The target is a GNAT family N-acetyltransferase from Pseudomonadota.

Target sequence: MHIALHDKSLEIRLTRAAQQALARRATPLVAEMELLFSCLLRKRVHFGEVLAQSTPVNDRLAVRFRPIMTRHCSVAEGGRTPPSDDFPIANPRPYVPSWLAIDYRRGEWVGTFGYVN

Starting minibinder sequence: NEEFEPIFAVLRYQLGGDEELYDKVRAEMESAESRSAAEAYLAAIEDHPNAPEIREILEVYIEAKFN

Modelled complex:
Amino acid sequence: MHIALHDKSLEIRLTRAAQQALARRATPLVAEMELLFSCLLRKRVHFGEVLAQSTPVNDRLAVRFRPIMTRHCSVAEGGRTPPSDDFPIANPRPYVPSWLAIDYRRGEWVGTFGYVN
Amino acid sequence: NEEFEPIFAVLRYQLGGDEELYDKVRAEMESAESRSAAEAYLAAIEDHPNAPEIREILEVYIEAKFN
């Protein structure tokens, strides 16, 4: 299924297990796609229930995209300037992913997102 | 272009302080007028120690710029 996010098309891919788990919920699930610009590009999906600044997919699922610049990373920064605070990138549209995949396994939500194909 | 500064900051870090290489790679990416032109330049970094990370960074840039 597809939705518009910042005027770009995002494909939502749900496994059968994810669809069944969504149908059992009393409240909508929010999948937050986080693109972290640090010493590496990192892609994470955080799951929660806060609907603020989210985009509905259906009555059980909403999504949010947060591109964030941060100086926190798992690799050593070596000789870098002092860390600055994390902050959201002002214009997320260029970085909107092309797809989001959601699964439910062993009582946990699993998400990945990416670009092209 | 200010909207791509976050991606170039990550690129600069992954080039390990090689400012001359950073300036060259950035200039090639910014000057590319098509996806195929930008993708053709990716071969120039294949021998870098951080090539897998640099390639991923530049592929995200290309998608953001040309899509």

Every structure and binding effect described here is a computational prediction, not an experimental measurement.

## Trial 1: Ala64Met

We begin with Ala64Met, in the binder's fourth helix, and it is predicted to weaken binding greatly. The alanine rests against target Pro94, whereas the methionine variant cannot be placed on the target with confidence. A methyl group needs little room, and a long side chain may be too much for this spot. The starting design remains the current lead.

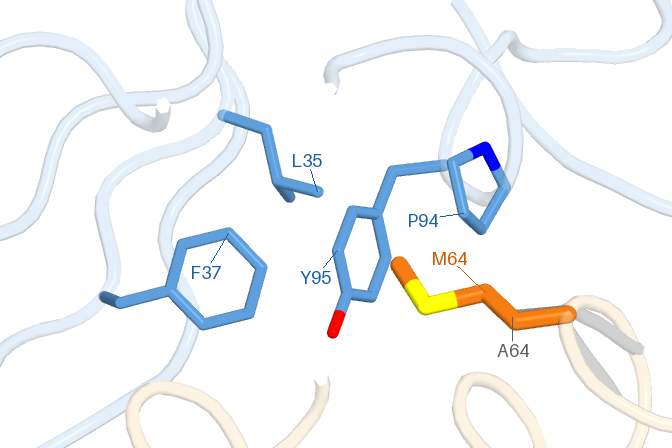
Ala64Met laid onto the earlier design's pose, with the old side chain in gray, the new one in orange and target Leu35, Phe37, Pro94 and Tyr95 in blue. Here and below, any dashes link polar atoms that lie close in one sampled model; the discussion ignores those that don't recur across predictions.

## Trial 2: Asn67Leu

Asn67Leu changes the binder's C-terminal residue, and the variant is predicted to bind more weakly. The asparagine only brushes target Lys8 and Val116, yet with leucine no reliable binding arrangement emerges. Such faint contacts do not explain the loss. We keep the asparagine.

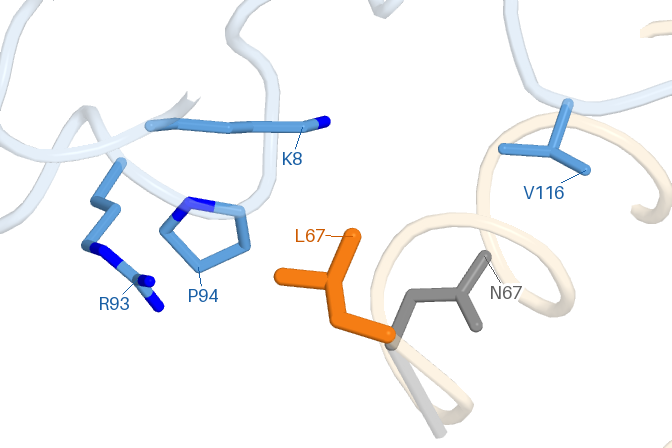
Asn67Leu beside target Lys8, Arg93, Pro94 and Val116.

## Trial 3: Gln14Leu

Moving to the binder's first helix, Gln14Leu is predicted to weaken binding sharply. The glutamine hydrogen-bonds to the backbone of Cys39, in a target loop. Leucine's side chain cannot make that bond, and the variant's placement becomes uncertain. The starting design, which we retain, may depend on this bond to hold its orientation.

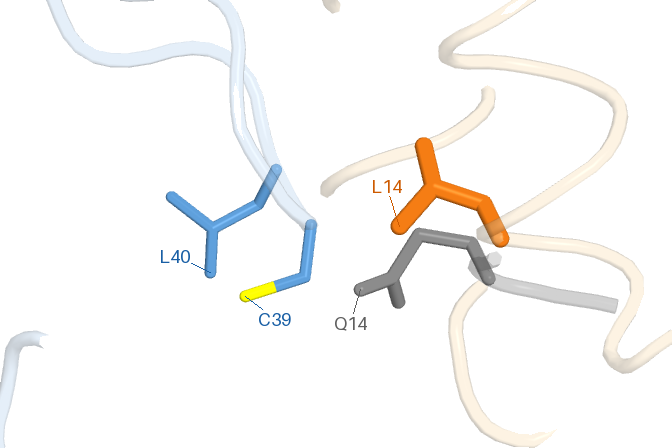
Gln14Leu with target Cys39 and Leu40.

## Trial 4: Ile7Tyr

With Ile7Tyr, also in the first helix, the design is predicted to bind more weakly. Isoleucine lies against target Phe37 and Leu41, hydrophobic residues on strands. Tyrosine gives no dependable model of the complex, perhaps because its rigid ring and polar hydroxyl fit that surface poorly. Isoleucine stays.

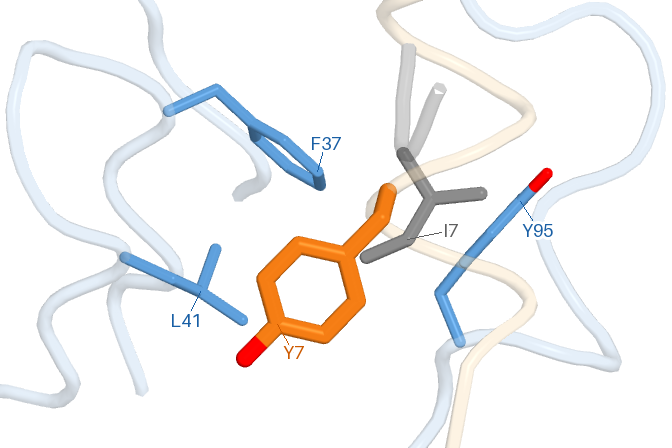
Ile7Tyr among target Phe37, Leu41 and Tyr95.

## Trial 5: Ala9Arg and Tyr13Lys

Now the first helix takes Ala9Arg and Tyr13Lys together, and the pair is predicted to strengthen binding. Where alanine just grazes target Met69, arginine lies against it and hydrogen-bonds to the backbone of target Phe37 and Thr70. Arginine suits this job, with a long stem for nonpolar contact and a tip that donates hydrogen bonds. The lysine keeps tyrosine's contact with target Cys39.

The new bonds are a plausible source of the gain, but we cannot separate the substitutions. Both go into the current lead.

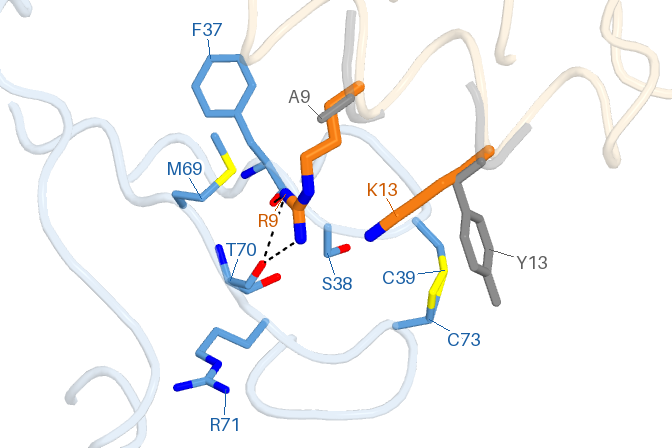
Tyr13Lys and Ala9Arg with target Phe37, Ser38, Cys39, Met69, Thr70, Arg71 and Cys73.

## Trial 6: Gln14Glu and Asn67Glu

Gln14Glu and Asn67Glu give a variant predicted to bind far more weakly. In the current lead, binder Gln14 bonds to the backbone of target Cys39 and touches target Leu40, while binder Asn67 skims target Lys8. With the glutamates, the complex cannot be modelled reliably. Charged glutamate lacks glutamine's hydrogen-bond donor and may be uncomfortable beside a leucine, although either substitution could be responsible. Neither is kept.

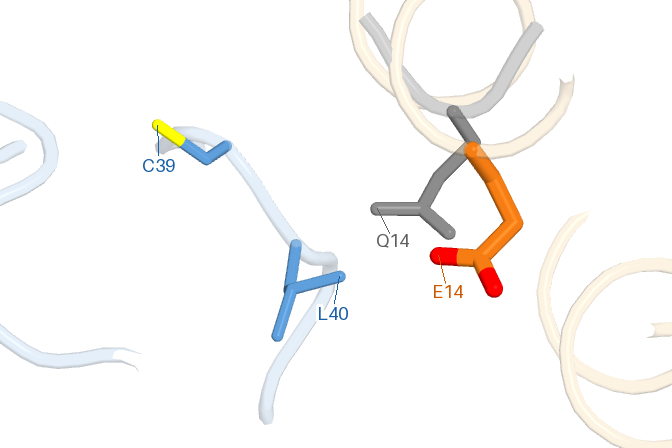
Gln14Glu next to target Cys39 and Leu40.

## Trial 7: Arg9Phe and Ala64Leu

Combining Arg9Phe in the first helix with Ala64Leu in the fourth is predicted to weaken binding. Phenylalanine gives up arginine's backbone bonds and meets target Phe87 in place of Met69. Leucine keeps alanine's contact with target Tyr95 but trades target Pro94 for Tyr115.

Other contacts shift too: binder Pro6 and Ile7 both gain target Tyr95, while losing target Met69 and Phe37 respectively. This suggests that the binder settles differently, through lost bonds, added bulk or both. We discard the pair.

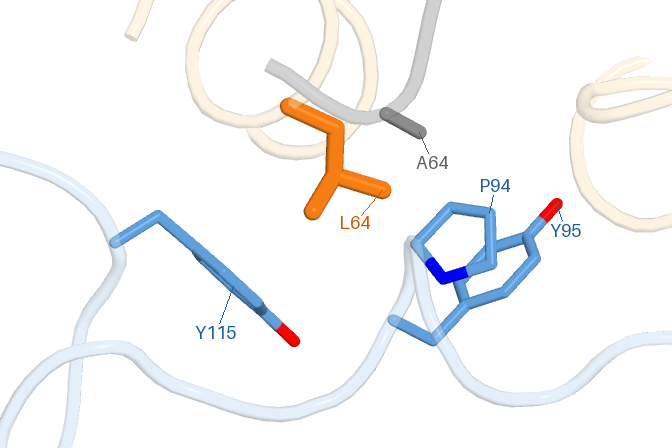
Ala64Leu with target Pro94, Tyr95 and Tyr115.

## Trial 8: Glu39Arg

Glu39Arg reverses a charge in the binder's third helix and is predicted to weaken binding. The glutamate has no steady partner on the target, and arginine only just reaches target Asn117. Binder Glu53 gains a salt bridge to target Arg42, but binder Ile7, Arg9 and Ala64 lose contact with target Leu41, Met69 and Tyr95 respectively. The cost is probably indirect, and the current lead is unchanged.

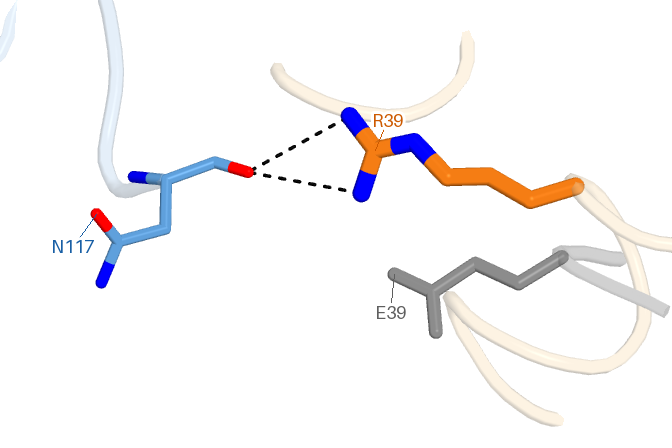
Glu39Arg near target Asn117.

## Trial 9: Glu63Ala

After Glu63Ala, in the fourth helix, the design is predicted to bind more tightly. Glutamate lies against Tyr115 and Val116, in the loop at the target's C-terminal end, and alanine retains only Tyr115. Elsewhere, binder Ile7 exchanges target Leu41 for Tyr95, and binder Glu3 loses its contact with target Pro94.

The contacts alone do not explain the gain. One reading is that alanine avoids the cost of holding a bulkier, charged group against a largely nonpolar surface. We carry Glu63Ala forward.

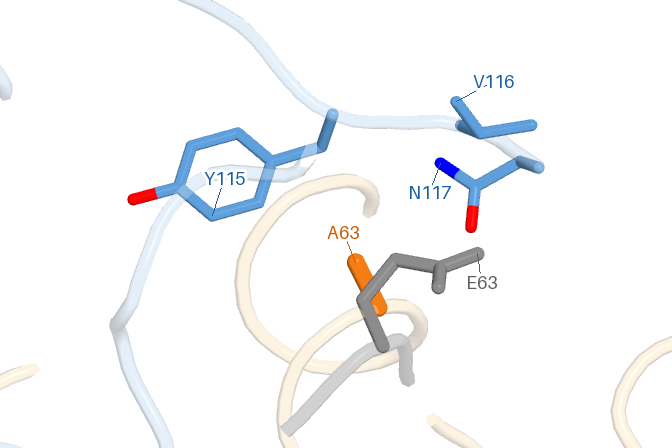
Glu63Ala beside target Tyr115, Val116 and Asn117.

## Trial 10: Glu53Met

Glu53Met, further back along the fourth helix, is predicted to weaken binding substantially. The glutamate touches target Leu40, so a hydrophobic replacement might seem a natural fit. Yet methionine finds no lasting contact, and the salt bridge between binder Glu56 and target Lys43 disappears. The glutamate may help position this stretch of helix, and it stays.

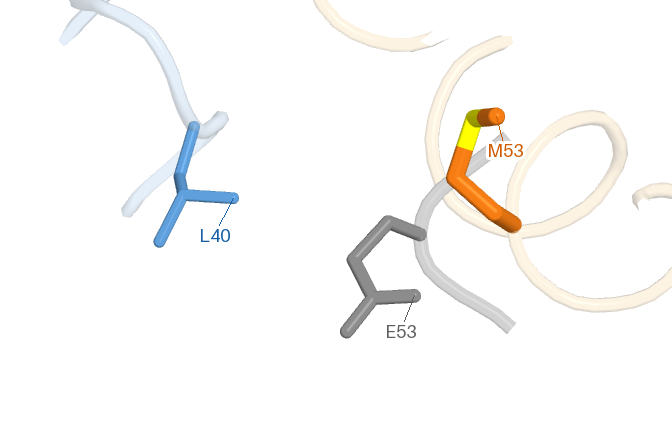
Glu53Met with target Leu40.

## Trial 11: Gln14Leu

Gln14Leu returns, now on the current lead, and is predicted to strengthen binding. The hydrogen bond to the backbone of target Cys39 gives way to hydrophobic contact with target Leu40. Binder Arg9 gains a bond to the backbone of target Arg71, and binder Glu3 and Glu56 pick up target Pro94 and Leu41 respectively. Meanwhile, binder Val10 loses target Leu41, and binder Lys13 loses target Cys39.

Compare trial 3, where the same substitution has the opposite effect. The binder has since acquired Arg9, Lys13 and Ala63. Perhaps the arginine's backbone bonds now hold the first helix in place and make glutamine's bond dispensable, though no variant tests that directly. Gln14Leu joins the current lead.

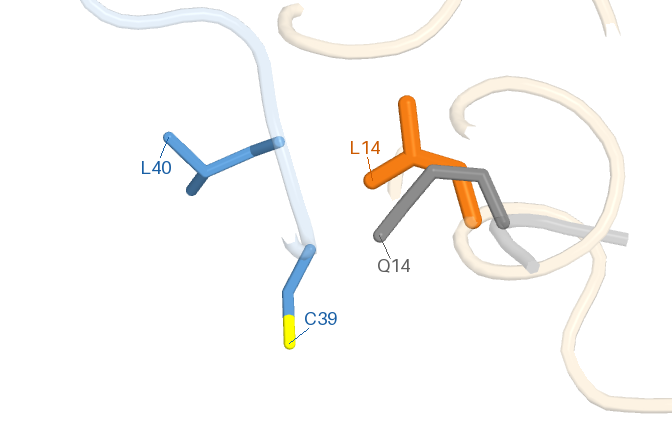
Gln14Leu alongside target Cys39 and Leu40.

## Trial 12: Val10Trp and Arg35Thr

A variant carrying Val10Trp in the first helix and Arg35Thr in the third is predicted to bind much more weakly. The valine nestles against target Phe37 and Leu40, while the arginine makes only glancing contact with target Val116 and Asn117. After the change, no convincing placement is found. Crowding by tryptophan is a reasonable guess, but its effect is not isolated. We keep neither substitution.

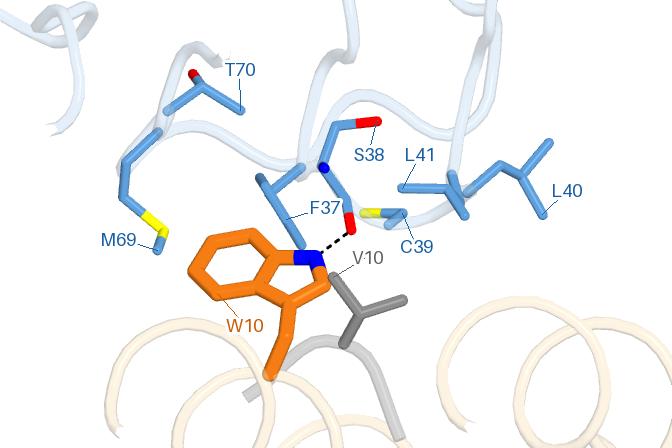
Val10Trp with target Phe37, Ser38, Cys39, Leu40, Leu41, Met69 and Thr70.

## Trial 13: Ile57Phe

In the fourth helix, Ile57Phe is predicted to weaken binding severely. Isoleucine sits against target Phe37 and Leu41, and phenylalanine leaves the binder without a well-defined position. As with Ile7Tyr, an aromatic ring replaces a branched side chain at this patch, which suggests that shape matters as well as hydrophobicity. The current lead stands.

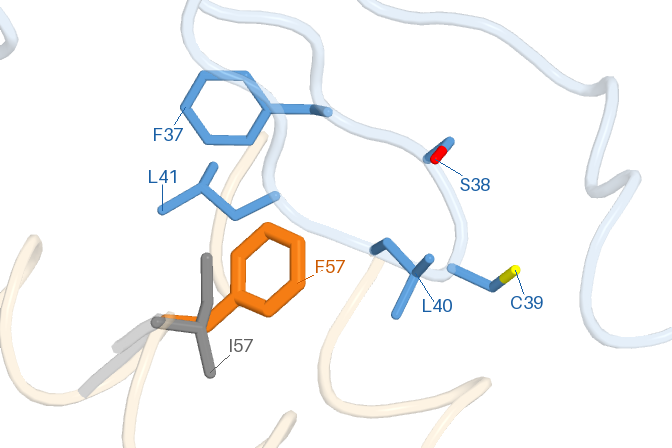
Ile57Phe beside the target stretch from Phe37 to Leu41.

## Trial 14: Glu56Leu

Next door, Glu56Leu yields a design predicted to bind far more weakly. Glutamate both leans on target Leu41 and forms a salt bridge with target Lys43. Leucine cannot pair with the lysine and hardly reaches Leu41. Binder Arg9 also loses its bonds to target Thr70 and Arg71, and binder Ile57 loses target Phe37. The charge pair may therefore help align the wider interface, and we retain the glutamate.

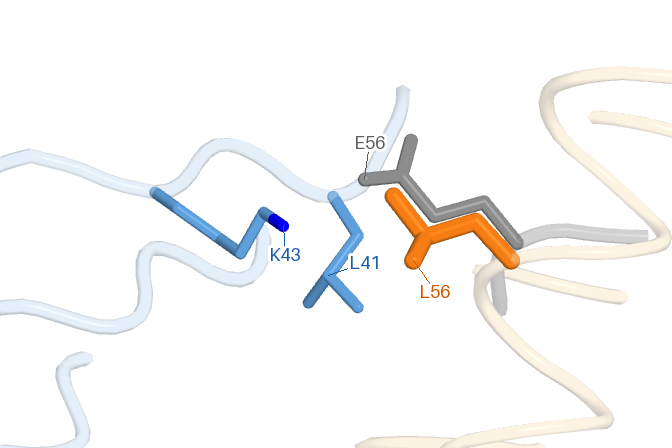
Glu56Leu with target Leu41 and Lys43.

## Trial 15: Arg9Gly and Ala63Glu

Together, Arg9Gly and Ala63Glu are predicted to weaken binding greatly. Arginine lies along target Met69 and Arg71 and bonds to the backbone of target Thr70 and Arg71. Glycine does none of this and may also loosen the first helix. The restored glutamate touches target Tyr115 as alanine does, while binder Ile7 loses target Phe37. Given trial 9, both substitutions could contribute, and both are dropped.

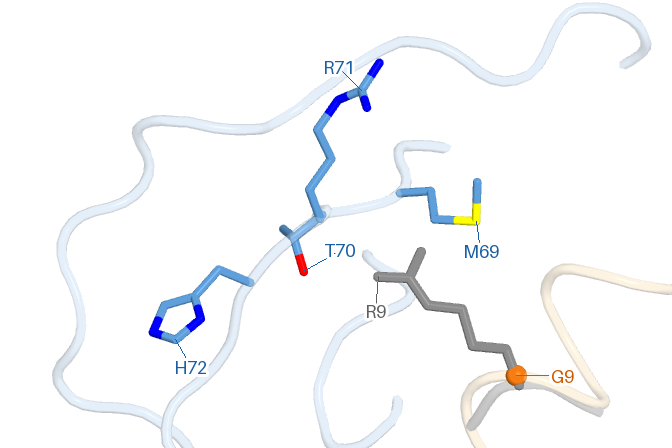
Arg9Gly with target Met69, Thr70, Arg71 and His72.

## Trial 16: Ala63Met

With Ala63Met alone, the binder is predicted to bind much more weakly. Methionine keeps alanine's contact with target Tyr115 and adds target Val116. However, binder Ile7 comes away from target Phe37, and binder Val60 from target Leu41. Since both glutamate and methionine fare worse than alanine, a long side chain here may disturb the overall fit whatever its charge. Alanine stays.

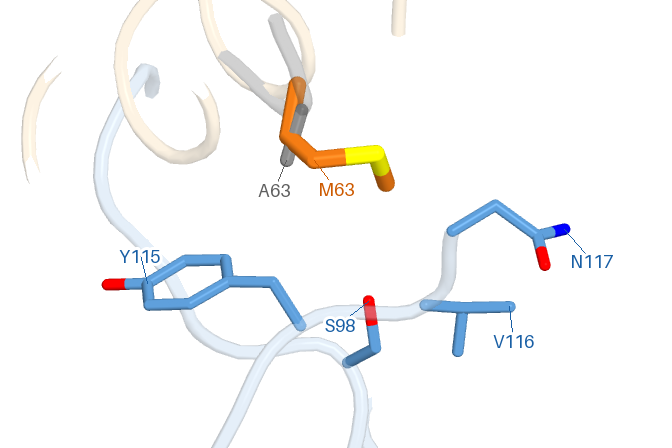
Ala63Met among target Ser98, Tyr115, Val116 and Asn117.

## Trial 17: Arg35Thr and Ala64Trp

Pairing Arg35Thr with Ala64Trp is predicted to weaken binding sharply. In the current lead, the arginine grazes target Val116 and Asn117, and the alanine fits against Pro94 and Tyr95 on a target helix. The variant has no trustworthy bound position. Crowding at binder position 64 would agree with the methionine and leucine trials, although Arg35Thr, never tested alone, may share the blame. Neither is carried forward.

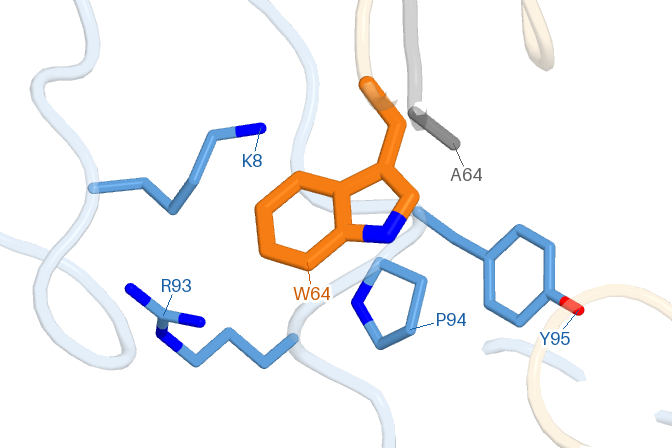
Ala64Trp with target Lys8, Arg93, Pro94 and Tyr95.

## Trial 18: Ile7Met and Arg35His

The design with Ile7Met and Arg35His is predicted to bind far more weakly. Methionine touches target Phe37 and Tyr95 just as isoleucine does, and histidine turns a faint contact with target Asn117 into closer packing and a backbone hydrogen bond. These local contacts do not account for the result. Losses elsewhere may matter more, as binder Glu56 leaves target Leu41 and binder Ile57 leaves target Phe37. We stay with the current lead.

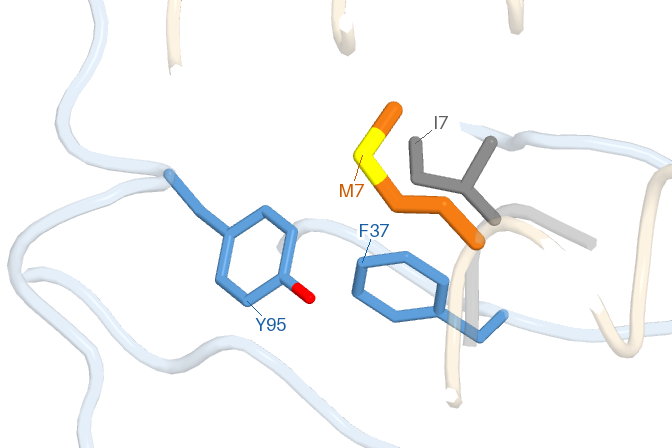
Ile7Met beside target Phe37 and Tyr95.

## Trial 19: Val10Met

Val10Met, in the first helix, is predicted to weaken binding by a wide margin. Methionine keeps valine's contacts with target Phe37 and Leu40 and also reaches target Leu41. But binder Arg9 loses its bonds to the backbone of target Thr70 and Arg71, and binder Leu14 loses target Leu40. The longer side chain probably displaces its neighbours on the helix, which would also fit the tryptophan variant. We keep valine.

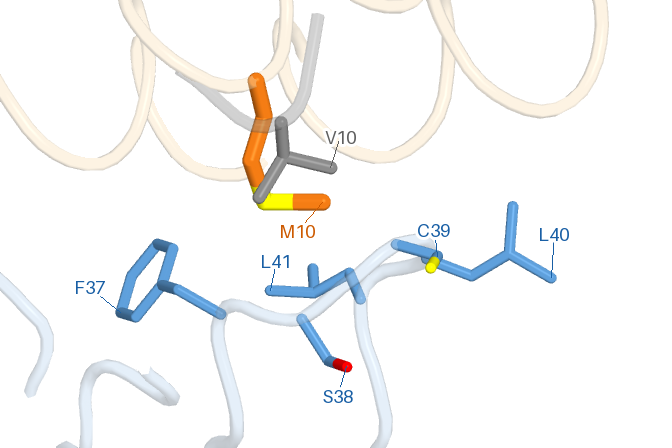
Val10Met with target Phe37, Ser38, Cys39, Leu40 and Leu41.

## The resulting design

The best design overall comes from trial 11 and carries Ala9Arg, Tyr13Lys, Gln14Leu and Glu63Ala. It is predicted to bind far more tightly than the starting design, and its interface is modelled with confidence.

Final sequence: NEEFEPIFRVLRKLLGGDEELYDKVRAEMESAESRSAAEAYLAAIEDHPNAPEIREILEVYIAAKFN

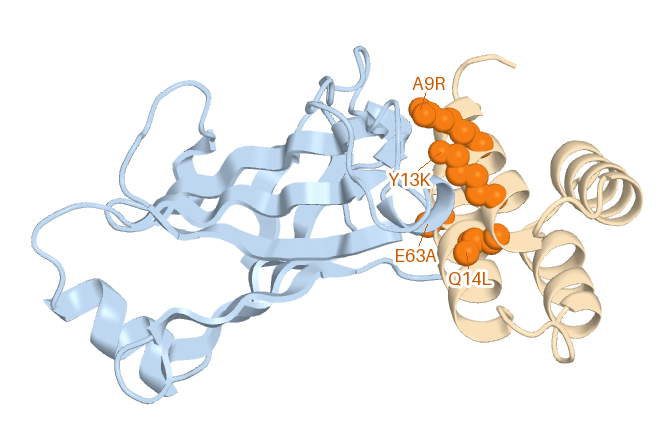
The whole final complex, with the target in pale blue, the binder in pale orange and the side chains that differ from the start as orange spheres.

So what does this target want from a binder? The predictions favor branched aliphatic side chains over target Phe37, Leu40 and Leu41, supplied by binder Ile7, Val10, Ile57 and Val60, with binder Pro6 alongside. Leucine at binder position 14 extends that surface, but is favored only in the design that already has Arg9, Lys13 and Ala63.

Around this patch, the predictions favor well-placed polar groups. Binder Arg9 bonds to the backbone of target Thr70 and Arg71, binder Glu56 pairs with target Lys43, and the backbone of binder Glu3 bonds to target Tyr95. Binder Lys13 rests against target Cys73, though its own contribution is untested. At binder positions 63 and 64, facing target Tyr115, Pro94 and Tyr95, small alanines fare best of the residues tried.

The predictions argue against enlarging those alanines, putting aromatic rings or longer chains into the hydrophobic patch, removing binder Arg9, or making binder Glu53 or Glu56 hydrophobic. Above all, they favor side chains that fit without costing their neighbours the contacts they already make.